# Interface chemistry of a minibinder against Leuconostoc phosphoglycerate kinase

The target was phosphoglycerate kinase from Leuconostoc, possibly a single domain of it.

Target sequence: MGLDMYLQTENKQTGKEVIIHSWRKANQIRDWFVRRFNLDPDDQLKIAITRDDLDALTSDIEKVLASHALALELLPTASGFFFGSTDYDGCYFEELRDTRNFLKKEFAYNSDIEHLYYTEWW

Starting 75-residue minibinder: SSEAELRQMRAYFLEDLADFQAALPIFMARMRQYLADPGSFSPEQRRKLMKRREQLIRMSKKLQIVEAEIVRLAQ

Predicted complex (target, then binder):
């Protein structure tokens, strides 16, 4: 339950927010943001991020997909109230592939994305 | 599709509701123990209990919001 996660943009002139990607209970993705930004894991996260941040995430995902033995080191799971399974199983790696596919295909080709946020609801 | 999205929203809602319903009696039992003998709880145990209380309150509110949205979209 209940860990819903979003990558979203905001149009600064209109204030319009658009969700461009979502995850559910992808606790290894959440923990990556916690570690990168030195955040309190118990907080509801809303953080401004950059394309460079997402490139770094993509790089770590690709390393783990190329060698699953790196999962514990580079993209460890993180437990939390309603954060889902912490197993390094097929679902764990399927989540990484879906994230990589979004970041390399849909996001990489969209040059109009300016104001990026990672947000969550739990 | 809209139908597929609504079906997914309902499935996630039911999963979350089940988790909430499973967690609530365990929390209530622990809270009753605390209220009956607060001194038996360490500061860390008390902090964890109050944090769980906050998490369950937020989850209850989220379940209400999601349920209302499911009802709205089903019309």
């Amino acid at each position: 339950m209940g860990l819903d996660m979003y990558l979203q943009t905001e149009n600064k002139q209109t204030g319009k927010e658009v969700i461009i990607h979502s995850w559910r209970k992808a606790n290894q993705i959440r923990d990556w943001f916690v570690r990168r930004f030195n955040l309190d894991p118990d907080d509801q996260l809303k953080i401004a991020i950059t394309r460079d941040d997402l490139d770094a995430l993509t790089s770590d995902i690709e390393k783990v997909l190329a060698s699953h033995a790196l999962a514990l080191e580079l993209l460890p799971t993180a437990s939390g109230f309603f954060f889902g399974s912490t197993d390094y199983d097929g679902c764990y790696f399927e989540e990484l592939r879906d994230t990589r596919n979004f970041l390399k295909k849909e996001f990489a080709y969209n040059s109009d994305i300016e104001h990026l946020y990672y947000t969550e609801w739990w | 599709s809209s139908e597929a999205e609504l079906r997914q929203m309902r499935a996630y809602f039911l999963e979350d509701l089940a988790d909430f319903q499973a967690a609530l009696p365990i929390f209530m039992a622990r809270m009753r123990q605390y209220l009956a003998d607060p001194g038996s709880f360490s500061p860390e145990q008390r902090r964890k209990l109050m944090k769980r209380r906050e998490q369950l309150i937020r989850m209850s509110k989220k379940l209400q919001i999601v349920e209302a949205e499911i009802v709205r979209l089903a019309q």

The target's site combined its N-terminus (Met1, Gly2, Asp4), a basic pair (Arg24, Lys25), an acidic loop (Asp40, Asp42, Asp43, Gln44) and aromatic residues (Phe81, Phe82, Trp121, Trp122). Two binder helices faced it. All structures and binding effects were computational predictions, not experimental measurements.

Each candidate was compared with the parent sequence, the best design up to that point, and its swaps were kept only where stated.

## The basic pair and N-terminus

The first candidate carried Glu15Pro, Lys51Ile and Met59Tyr. Glu15 had formed salt bridges with target Arg24 and Lys25, Lys51 had touched target Asp42, and Met59 had rested against target Met1 and Phe82. The combination was likely a setback for predicted binding. No reliable pose emerged; proline may have both removed charge pairing and disturbed the first helix.

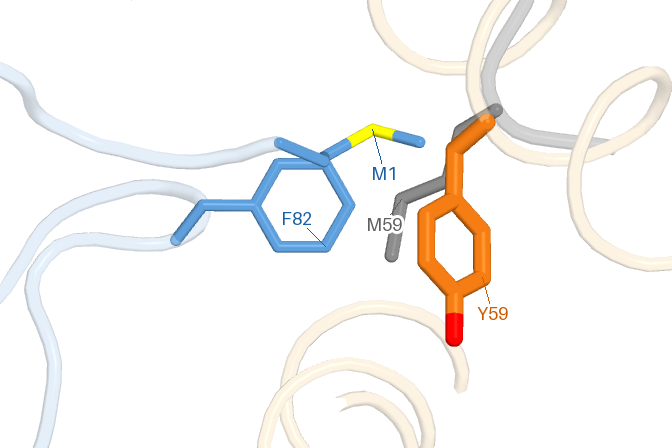
Met59Tyr is shown near target Met1 and Phe82 (blue), old side chain gray and new orange, with the parent overlaid on the new pose. Throughout, dashed lines are the polar contacts of just the one model drawn; the text counts only contacts that most of the models share.

Tyr12Asn, Phe13Trp and Gln55Asn followed. Tyr12 had touched target Arg24, Phe13 had lacked steady contact, and Gln55 had met target Phe81 and Trp122. For predicted binding, the swaps were highly beneficial, and they entered the parent sequence. Asn12 made a backbone hydrogen bond with target Arg24, Asn55 bonded to the backbone of target Asp42, and Trp13 remained unengaged. Binder Ile26 also reached target Phe81. The shorter side chains may have let the helices settle closer.

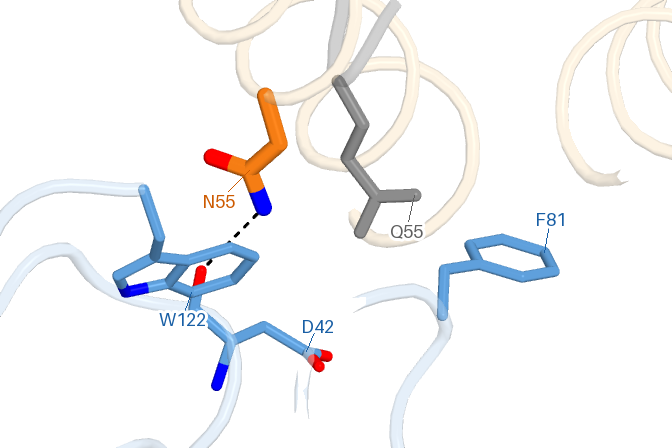
Gln55Asn is shown with target Asp42, Phe81 and Trp122.

Asp16Ser, Met59Ala and Lys62Arg changed residues surrounding target Met1. Asp16 had also paired with target Arg24 and Lys25, and Lys62 with target Asp4. Put simply, the binder was predicted to stick much less tightly. Its placement was uncertain, plausibly because both charge pairing and nonpolar bulk were lost.

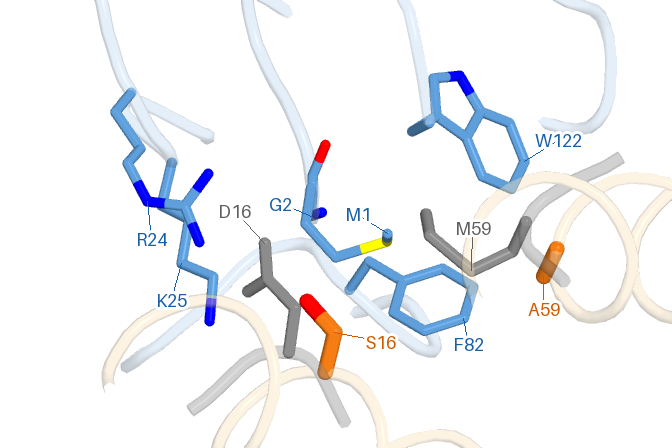
Asp16Ser and Met59Ala are shown with target Met1, Arg24, Lys25 and Phe82.

Asp19Pro, Arg52Gln and Lys62Arg replaced partners of target Lys25, Phe81 and Asp4, respectively. When binding was computed, the result was a large loss relative to the parent. No dependable contacts could be assigned. Proline could have distorted the helix, and arginine might not fit where lysine had bonded to the backbone of target Gly2 and Trp121.

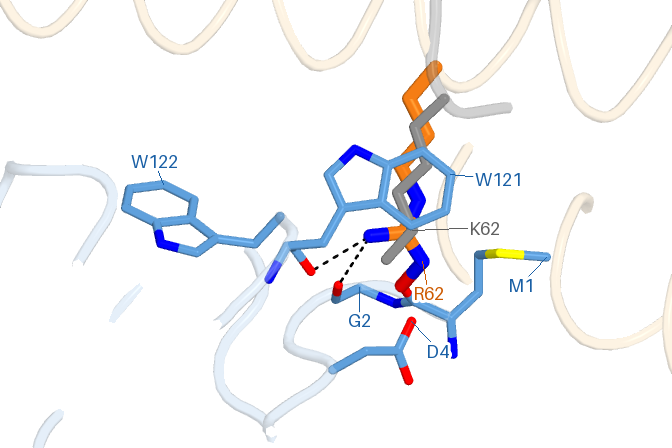
Lys62Arg is shown with target Gly2, Asp4 and Trp121.

## The acidic loop and aromatic surface

Arg58Ala, Met59Leu and Lys62Tyr altered the second helix. Arg58 had hydrogen-bonded to target Gln44 and the Trp122 backbone, while Met59 and Lys62 had held the target's N-terminus. The predicted binding outlook was strongly negative. The complex was poorly defined, perhaps because alanine and tyrosine could not reproduce the bonds of the charged side chains.

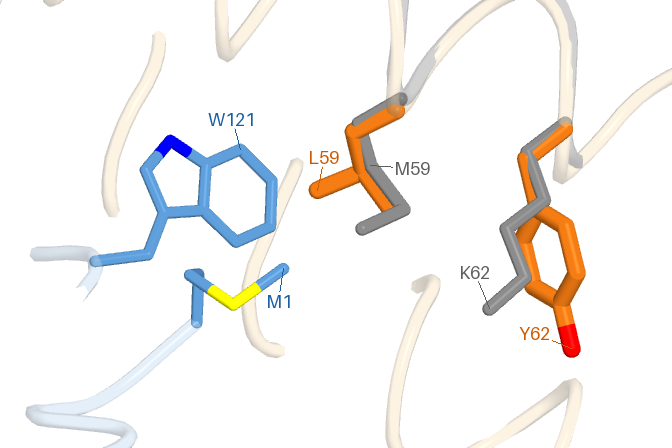
Met59Leu and Lys62Tyr appear near target Met1 and Trp121, with the parent overlaid.

Lys51Glu, Arg52Pro and Val66Ala replaced a salt bridge to target Asp43 and packing against target Phe81 and Trp121, respectively. In simulations, this candidate bound far less favorably than the parent. It found no convincing position; repulsion from the acidic loop and a proline within the helix were both plausible causes.

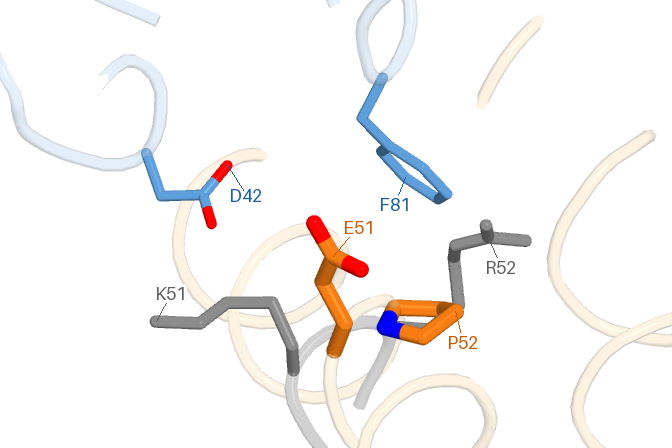
Lys51Glu and Arg52Pro appear near target Asp42 and Phe81, with the parent overlaid.

Ala23Gly, Arg52Thr and Met59Gln came next. Ala23 and Arg52 had touched target Phe81, and Met59 had sat among target Met1, Gly2, Phe82 and Trp122. The models marked these swaps as a likely setback. Gly23 only grazed target Phe81, binder Thr52 and Ile26 lost it, and Gln59 lost target Gly2, suggesting poorer coverage of the nonpolar surface.

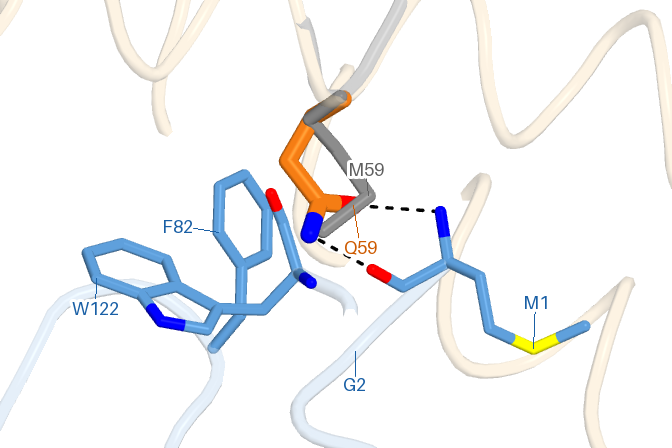
Met59Gln is shown with target Met1, Gly2, Phe82 and Trp122.

Ala22Val, Glu67Arg and Val71Ile changed residues without steady target contacts. For modelled binding, they were beneficial, and all were carried forward. Only Val22 met the target, at Phe81. Its larger nonpolar side chain may have helped, although the other swaps could have acted indirectly.

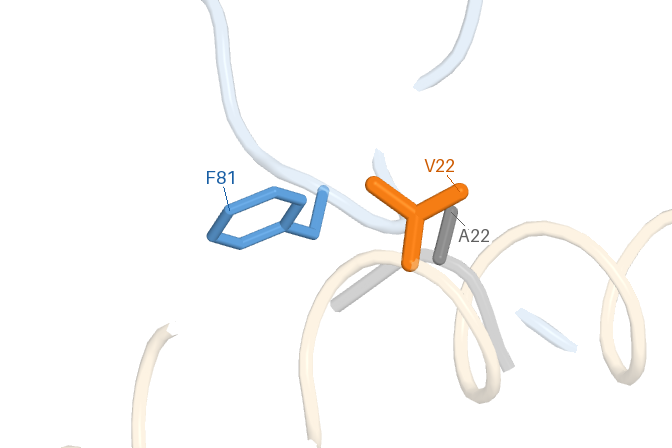
Ala22Val is shown beside target Phe81.

Asn12Thr and Phe20Ile replaced a hydrogen-bonding partner of target Arg24 and a ring lying against target Phe82. The resulting binder was expected to hold much less tightly. With no trustworthy pose, the cause remained speculative, but both new residues were beta-branched, a shape that helices accommodate less readily.

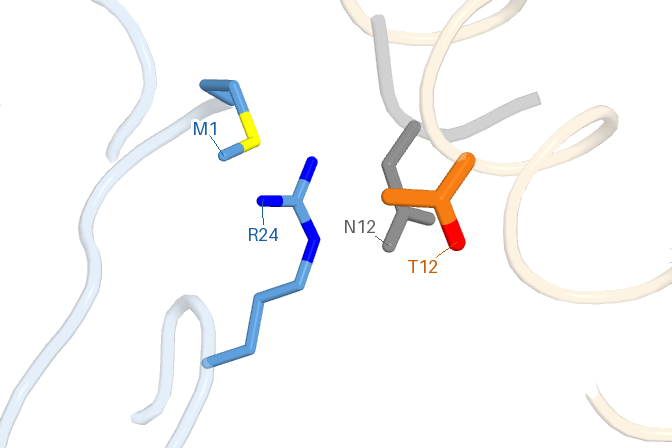
Asn12Thr is shown with target Met1 and Arg24.

Phe20Met, Ala23Leu and Lys62Arg altered contacts with target Phe82, Phe81 and the N-terminus, respectively. Computed binding showed a large loss against the parent. The arrangement was unresolved; leucine may have crowded target Phe81, or arginine may have disrupted the bonds made by lysine.

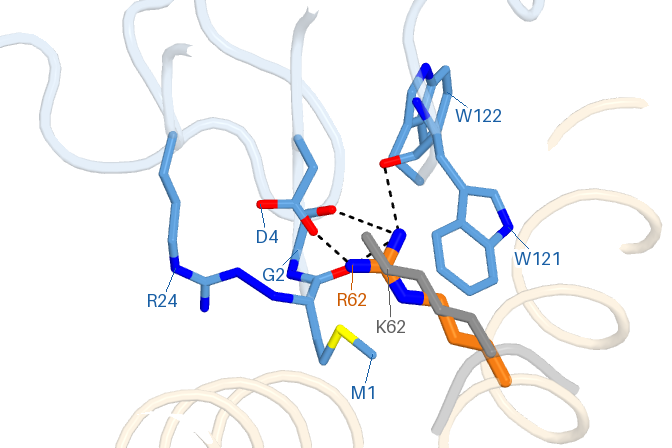
Lys62Arg is shown with target Met1, Gly2, Asp4 and Trp121.

Arg52Trp and Asn55Trp were then combined. Arg52 had touched target Phe81, and Asn55 had bonded to the backbone of target Asp42. The modelled outlook was strongly negative. Both tryptophans met target Phe81, but the hydrogen bond vanished, as did contacts from binder Asp16, Ile26 and Arg47. The bulky rings probably displaced neighboring parts of the interface.

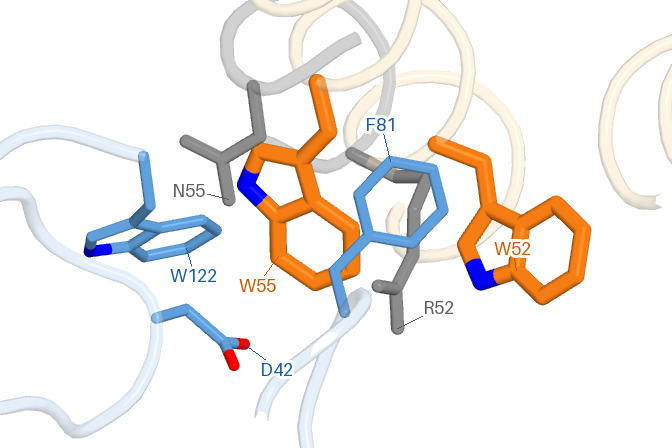
Arg52Trp and Asn55Trp are shown with target Asp42, Phe81 and Trp122.

## Around target Met1 and Trp121

Lys62Thr and Val66Leu changed neighbors of target Met1; Lys62 had also bonded to target Asp4 and nearby backbone. In simulations, the candidate bound much less favorably than the parent. It could not be placed reliably, and threonine presumably lacked the reach and charge to replace lysine.

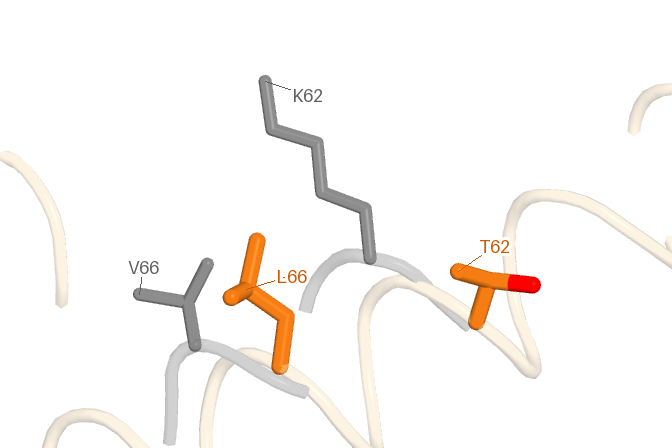
Lys62Thr and Val66Leu are shown with the parent overlaid on the new pose.

Phe20Met and Leu56Met, at residues touching target Phe82, accompanied Lys62His at the target's N-terminus. Together they were predicted to be a major setback. Met56 retained target Phe82, but Met20 scarcely reached it. His62 touched target Met1 without lysine's salt bridge or backbone hydrogen bonds, a loss that probably contributed.

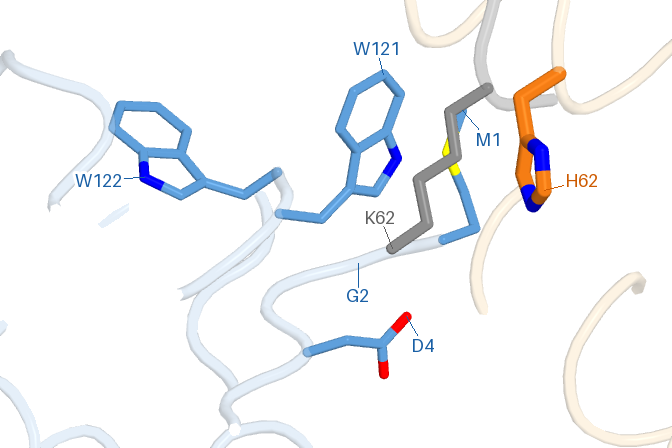
Lys62His is shown with target Met1, Gly2, Asp4 and Trp121.

Met59Thr and Val66Phe followed. Met59 had contacted target Gly2, Phe82 and Trp122, and Val66 target Met1. For predicted binding, the pair was harmful. Thr59 kept only target Phe82, while Phe66 added target Trp121, apparently too little to offset the loss of methionine's reach.

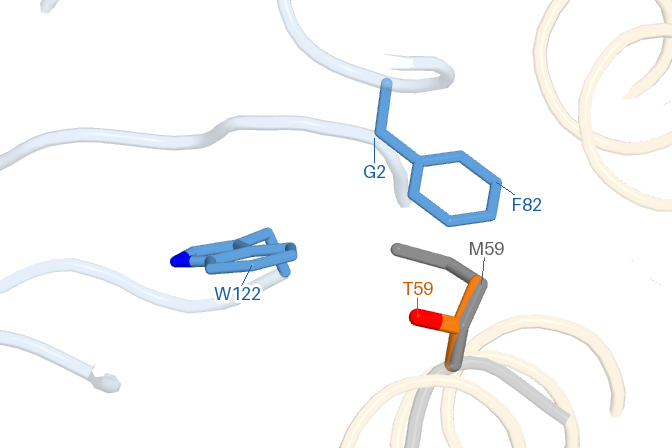
Met59Thr is shown with target Gly2, Phe82 and Trp122.

## The charged edges

Asp19Asn, Ile65Tyr and Val66Ala replaced partners of target Lys25, Trp121 and Met1, respectively. In short, the binder was predicted to stick far less tightly. Asn19 exchanged the salt bridge for a bond to the backbone of target Phe81, Tyr65 only brushed target Trp121, and Ala66 retained target Met1. Binder Asn12 also lost its hydrogen bonds to target Arg24, suggesting a loosened hold on the basic pair.

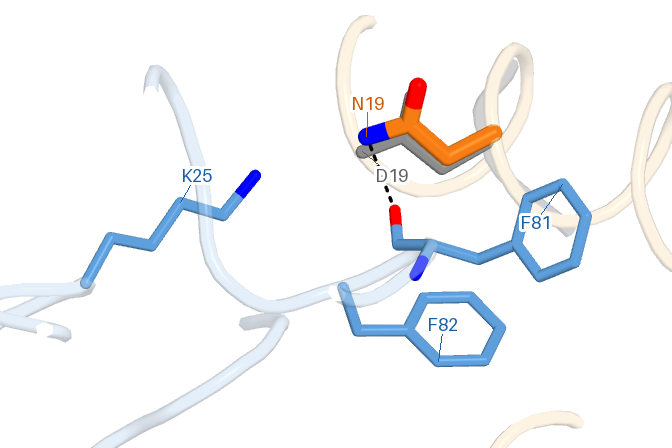
Asp19Asn is shown with target Lys25, Phe81 and Phe82.

Leu17Lys and Arg47Asn changed, respectively, a residue without steady contact and one paired with target Asp40. Computed binding showed a gain over the parent, and both swaps were kept. Lys17 stayed unengaged and Asn47 hardly reached target Asp40, which paired with binder Lys51 instead. Binder Asn55 gained target Phe82 but lost its bond to target Asp42. These exchanges did not clearly explain the gain.

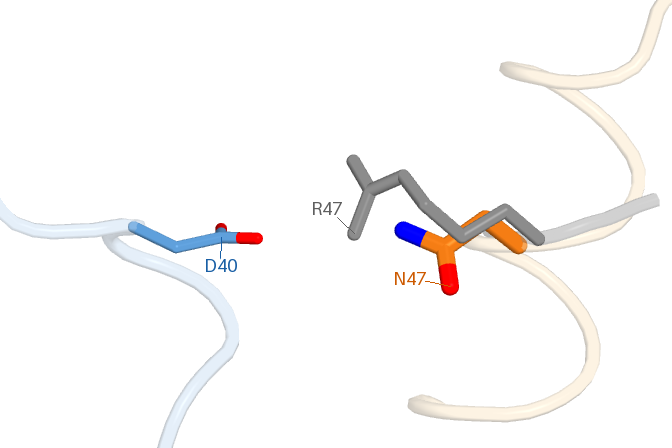
Arg47Asn is shown beside target Asp40.

## The interface as a whole

The best design carried Tyr12Asn, Phe13Trp, Leu17Lys, Ala22Val, Arg47Asn, Gln55Asn, Glu67Arg and Val71Ile, and was predicted to bind far better than the start.

Final sequence: SSEAELRQMRANWLEDKADFQVALPIFMARMRQYLADPGSFSPEQRNKLMKRRENLIRMSKKLQIVRAEIIRLAQ

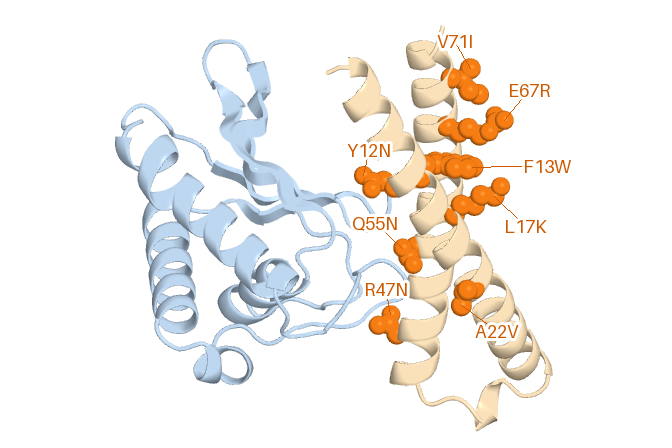
The final complex is shown with the target pale blue, the binder pale orange and changed side chains as orange spheres.

Because swaps always came in groups, individual preferences were inferred. The predictions favored acidic binder residues at 15, 16 and 19 facing the target's basic pair, and basic ones at 48, 51 and 58 along its acidic loop. At the target's N-terminus they favored binder Met59, long and nonpolar, and Lys62, whose charged tip joined target Asp4 and the surrounding backbone. Every candidate replacing either fared worse, even with leucine at 59 or arginine at 62.

Compact asparagines suited binder positions 12 and 55. Binder Phe20, Ala23, Ile26, Arg52 and Leu56 covered the target's phenylalanines, although the Val22 contact did not persist, while Ile65 and Val66 supplied modest nonpolar groups against target Trp121 and Met1. The predictions argued against prolines within the helices, neutralizing the acids that faced the basic pair, shortening position 59, and crowding positions 52 and 55 with large rings.